# Designing a minibinder for a YlbF family regulator

The target is a YlbF family regulator from a Spirochaetota bacterium.

Target sequence: MSDIEDIKQKAYELANSIAEHPVATRYFSLLQQMNEDEEALQLLSRLVEHGKKLNQKMESGEIDIENDPVSVELREALIEKPLVKEFVTAQNEYLGLIKEIMEILHHRLNP

Starting binder sequence: SREEVREILRRLLRILEEAEENKSAPTTEIVYSILSSKIMKNLVKDDEELKELVERLRARAKKLLRTWANVPKIVS

All structures and binding outcomes here are computed predictions, and none is an experimental measurement.

## Helix 2 and the loop leading into it

The first variant, P26V in the binder's helix 2, is a poorer predicted binder than the starting design, its parent. Proline rests against the target's Q91 and Y94, whereas valine keeps Y94 and trades Q91 for L95 and I98. Farther along, binder S33 loses its packing and backbone hydrogen bond with target H106, while binder I39 meets target L109. The new hydrophobic contacts may come at the price of a shifted helix.

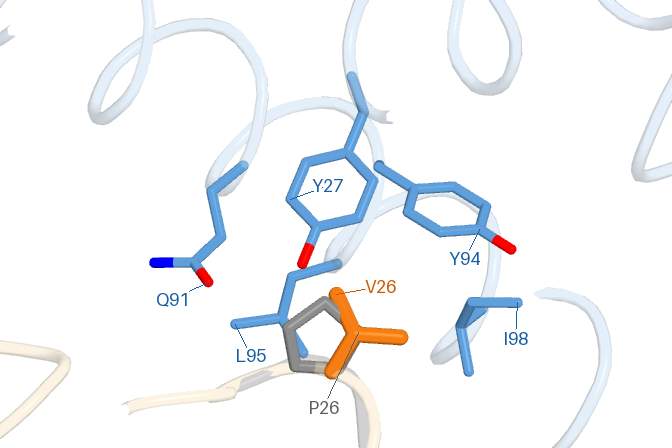
P26V beside target Q91, Y94, L95 and I98, with the old side chain in gray, the new one in orange and target residues in blue. Each close-up shows one of several predicted models, with close polar atoms joined by dashes; the text follows the consensus of the predictions, so the two can differ.

E29A, one turn along the helix, is predicted to weaken binding. Glutamate lies across the target's L95, I98 and K99, but alanine only grazes L95, probably because a methyl group is too short to cover this patch.

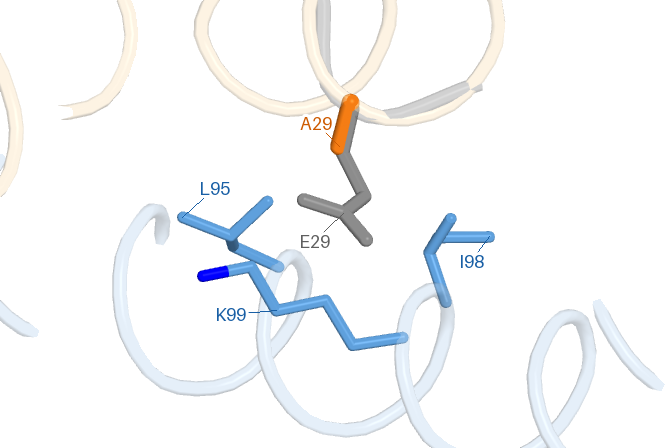
E29A with target L95, I98 and K99.

With E29L, the design is again a poorer predicted binder. Leucine reaches the same target residues as glutamate, and binder A25 gains contact with L95, but binder S33 loses its hydrogen bonds and packing with target H106. Reach alone seems insufficient. Glutamate's charge may also suit the nearby K99, although no salt bridge is modelled.

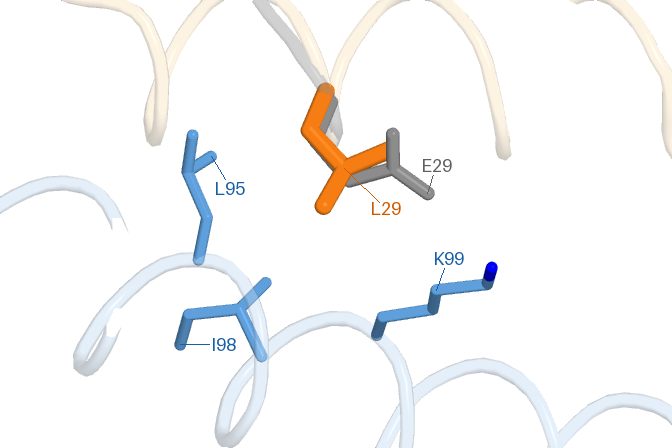
E29L with target L95, I98 and K99.

P26I is predicted to weaken binding. Like valine, isoleucine leaves the target's Q91 for L95 and I98 while keeping Y94, and binder S33 no longer nestles against target H106. A larger hydrophobic side chain thus appears to offer no advantage over proline, which is well suited to the first turn of a helix.

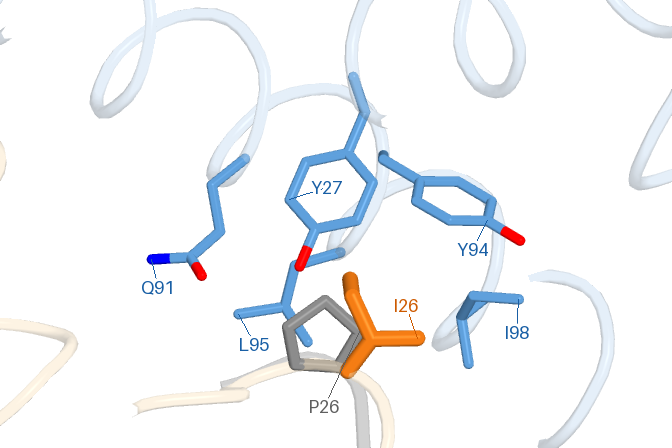
P26I among target Q91, Y94, L95 and I98.

Shortening the acid with E29D yields a poorer predicted binder. Aspartate still meets the target's L95 and K99 but misses I98, and binder S33 comes away from target H106. Taken together, the edits at this position suggest that both length and charge matter.

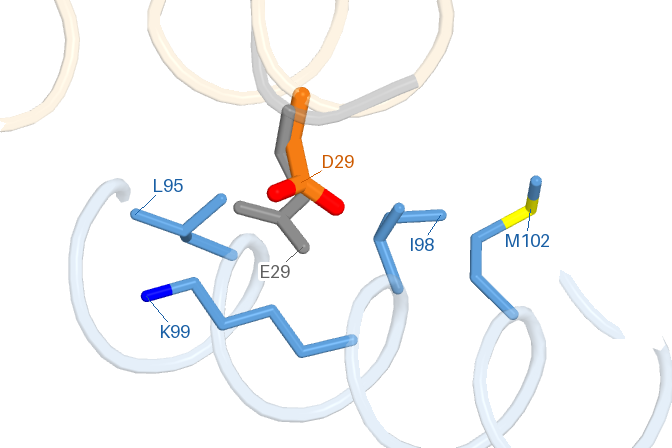
E29D with target L95, I98, K99 and M102.

S24D, in the loop before helix 2, is predicted to strengthen binding. Serine and aspartate alike only brush the target's Y27 and Q91, so direct contact does not explain the gain. The backbone of binder K23 forms a new hydrogen bond to Q91, while binder S33 gives up one to target H106. An aspartate just ahead of a helix can stabilize its first turn, which may help position the loop. This variant becomes the parent.

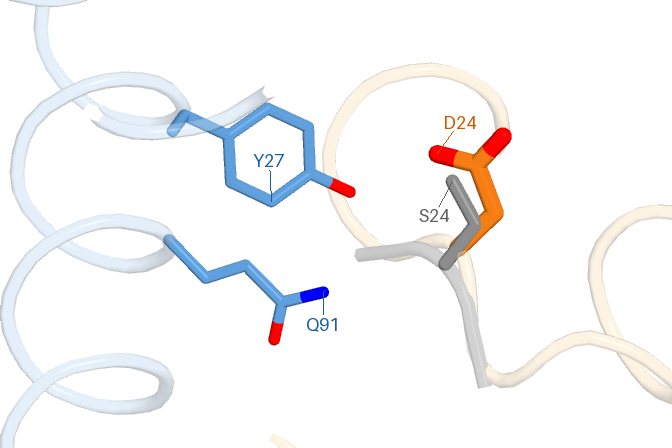
S24D near target Y27 and Q91.

## Helix 4 and the loop after helix 2

V75F, near the binder's C-terminus, makes a poorer predicted binder. Valine sits among the target's L47, L78, K85 and V88. Phenylalanine keeps the others but loses L47, and a new contact between binder K73 and target M58 does not compensate. The ring is probably too bulky to sit as deeply as valine.

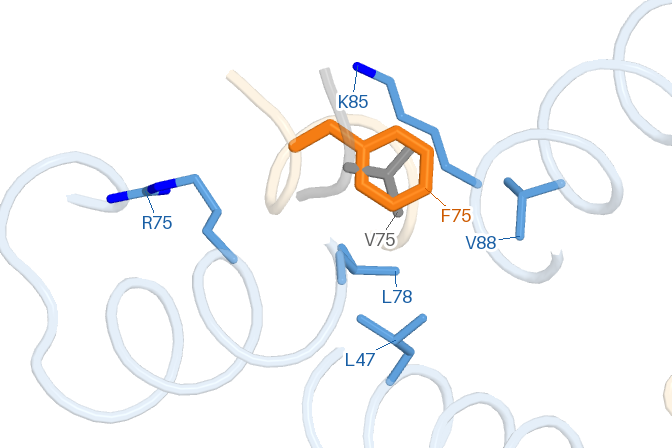
V75F among target L47, R75, L78, K85 and V88.

S37L, in the loop after helix 2, is predicted to weaken binding greatly. The parent's serine makes only glancing contact with the target's H106 and N110, and the variant cannot be placed on the target with confidence. Such light contacts explain little, though the loop may need a small, polar residue to keep its shape.

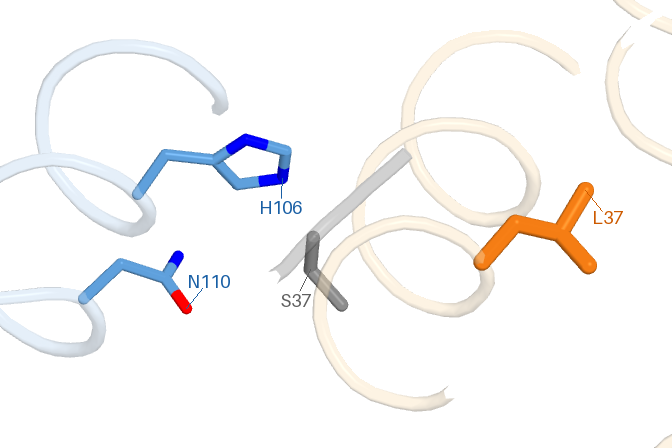
S37L near target H106 and N110, with the variant superimposed on the parent's pose.

K73P also gives a far poorer predicted binder. Lysine leans on the target's I65, whereas no reliable binding arrangement emerges with proline. Proline lacks a backbone amide hydrogen and restricts the chain, so it may distort the end of helix 4 and displace the binder's neighboring I74 and V75.

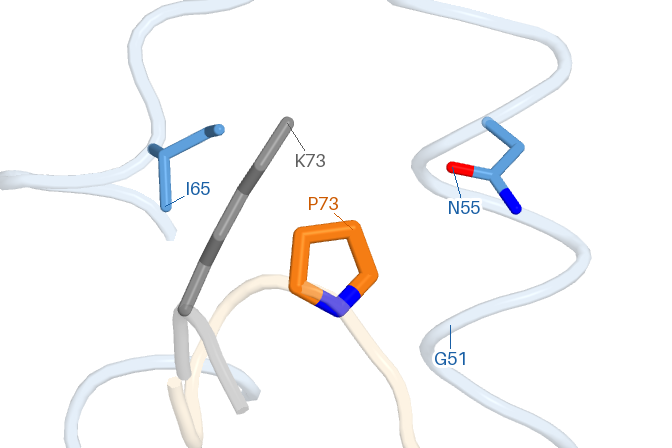
K73P with target G51, N55 and I65.

For I74E, the prediction is much weaker binding. The binder's isoleucine fits among the target's L47, H50, L54, S71 and L74, and its backbone forms a hydrogen bond with target R75. With glutamate, the binder's position becomes uncertain. The likely cause is the cost of burying a charge in a leucine-rich pocket.

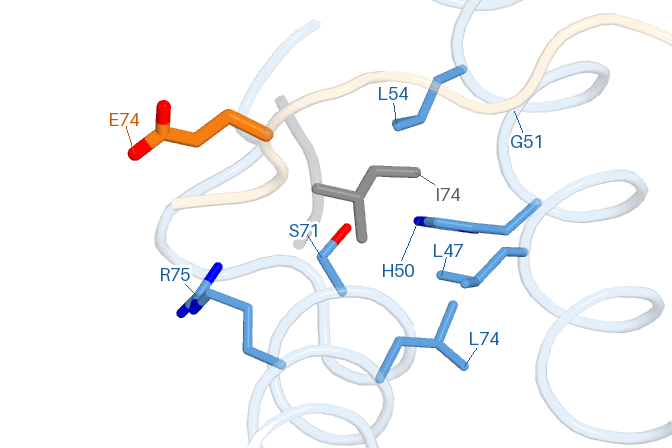
I74E among target L47, H50, L54, S71, L74 and R75.

## Around the start of helix 2

E29D, now made on the parent carrying S24D, is a far poorer predicted binder. Of the target's L95, I98 and K99, all reached by glutamate, aspartate retains only L95. The penalty is larger than before, consistent with the shorter side chain now missing K99 as well.

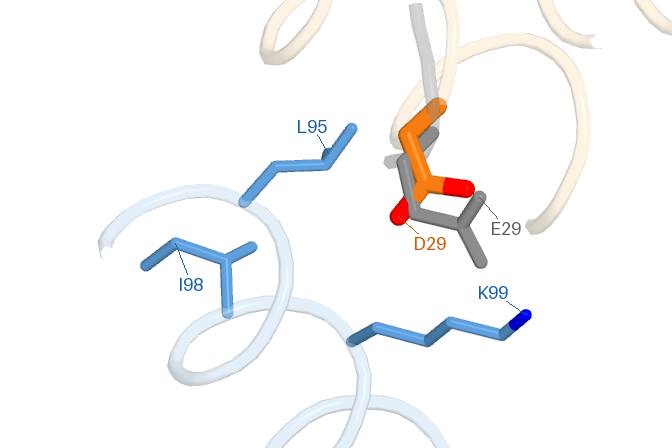
E29D with target L95, I98 and K99.

A25I is predicted to weaken binding sharply. Alanine skims the target's Q91 and L95, while isoleucine presses against both, and binder W68 gains contact with target V88 and Q91. However, binder K23 loses its backbone hydrogen bond to Q91, and binder E29 loses target I98. The added bulk may wedge the helix away from the surface, so closer contact at one position need not mean a better fit.

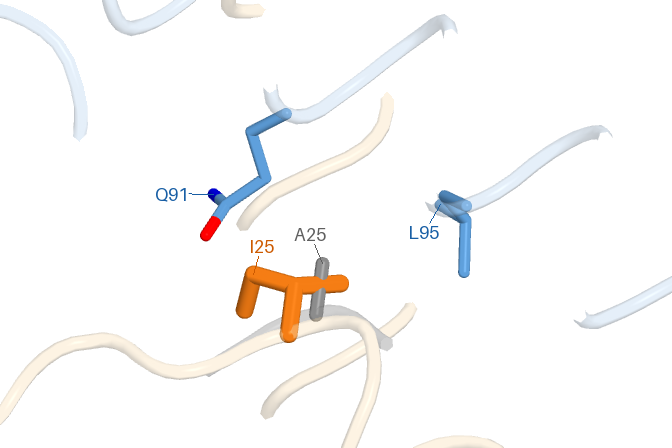
A25I beside target Q91 and L95.

Removing a loop side chain with K23G produces a poorer predicted binder. Glycine preserves the backbone hydrogen bond to the target's Q91 but gives up lysine's contacts with L44, S45 and V48. Lysine's long hydrocarbon stem seems useful for covering this surface, and glycine may also loosen the loop.

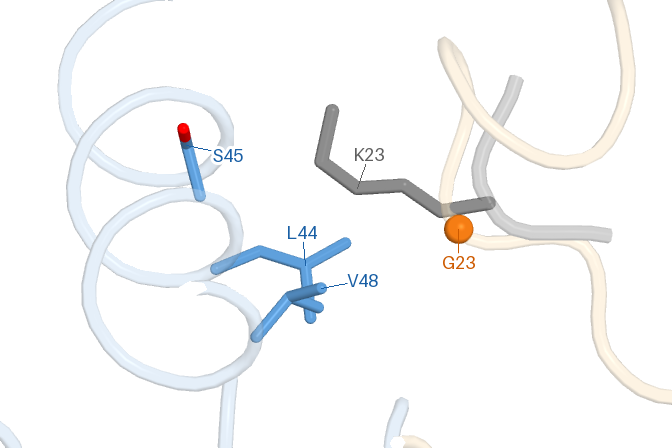
K23G with target L44, S45 and V48.

I30N is predicted to bind much more weakly than its parent. Isoleucine lies against the target's I98 and M102, whereas asparagine keeps just a faint contact with I98. Binder E29 also loses I98 and binder S33 loses M102, although binder P26 gains target Y27. A polar amide is probably a poor match for this hydrophobic patch.

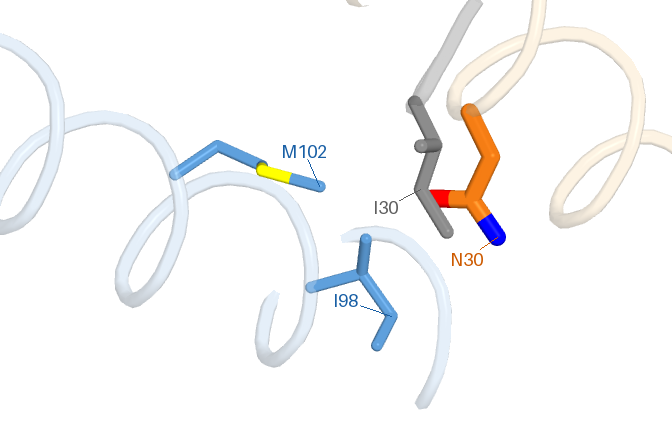
I30N beside target I98 and M102.

## The interface along helices 4, 3 and 2

P72D, in helix 4, is a better predicted binder. Proline touches the target's V88 and N92; aspartate releases V88 but stays against N92 and forms a hydrogen bond with it, a natural pairing of carboxylate and amide. Elsewhere, binder E20 gains a salt bridge with target K52, binder P26 meets target Y27, and binder S33 recovers its hydrogen bond to target H106. These gains apparently outweigh the loss of binder K23's bond to target Q91 and of binder I74's contacts with target H50 and L54. The edit joins S24D in the new parent.

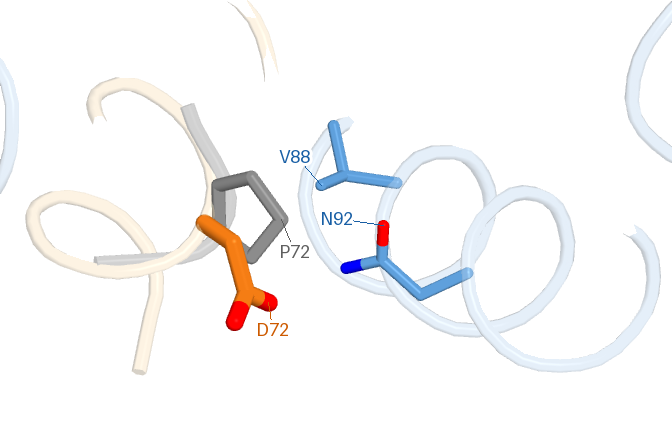
P72D with target V88 and N92.

K38R, in helix 3, leaves predicted binding about the same. Arginine lies against the target's N110 just as lysine does, suggesting that either long, basic side chain serves here. The parent keeps its lysine.

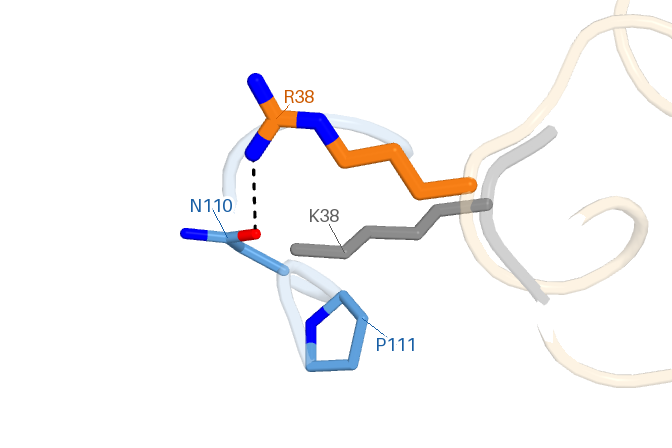
K38R near target N110 and P111.

P26V, repeated on this parent, makes no appreciable difference to predicted binding. Valine keeps the target's Y94 and exchanges Y27 and Q91 for L95 and I98. Binder A25 gains a backbone hydrogen bond to Q91, while binder S33 loses target M102 and its backbone bond to H106. The new bond may offset those losses, so the cost of this edit seems to depend on its background. Proline is retained.

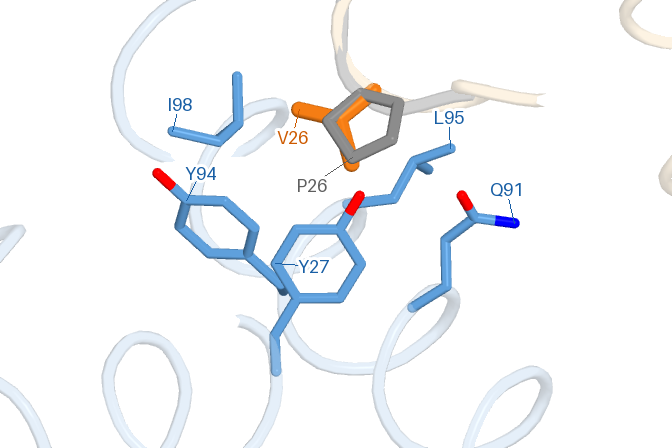
P26V among target Y27, Q91, Y94, L95 and I98.

## What the target asks of a binder

The best design carries S24D+P72D. It is a far better predicted binder than the starting design, and its interface is modelled with confidence.

Final binder sequence: SREEVREILRRLLRILEEAEENKDAPTTEIVYSILSSKIMKNLVKDDEELKELVERLRARAKKLLRTWANVDKIVS

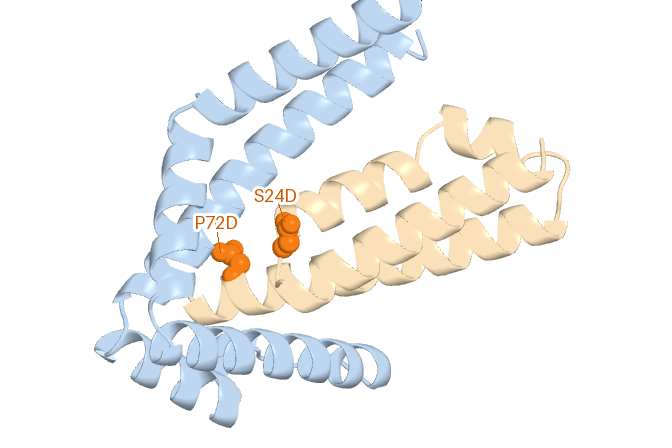
The final complex, with the target in pale blue, the binder in pale orange and the side chains that differ from the start as orange spheres.

The predictions favor a binder that holds two neighboring surfaces. On one, helix 4 supplies compact hydrophobic side chains, I74 and V75, around the target's L47, L78 and V88, and D72 provides a hydrogen bond partner for target N92. Binder T67, W68, N70 and V71, which were never edited, extend this contact across target V48, G51 and N55.

On the other surface, along target Q91 to H106, the predictions favor a small residue at binder position 25, a full-length glutamate at 29 and a hydrophobic side chain at 30. Proline at 26 is not bettered, though valine matches it in the final background. The loops do best with a long side chain at 23 to cover target L44 and V48, aspartate at 24 and serine at 37, while position 38 accepts lysine or arginine.

The edits to avoid, by these predictions, are added bulk at binder positions 25, 37 and 75, polar or charged groups at 30 and 74, proline at 73, and shortened side chains at 23 and 29.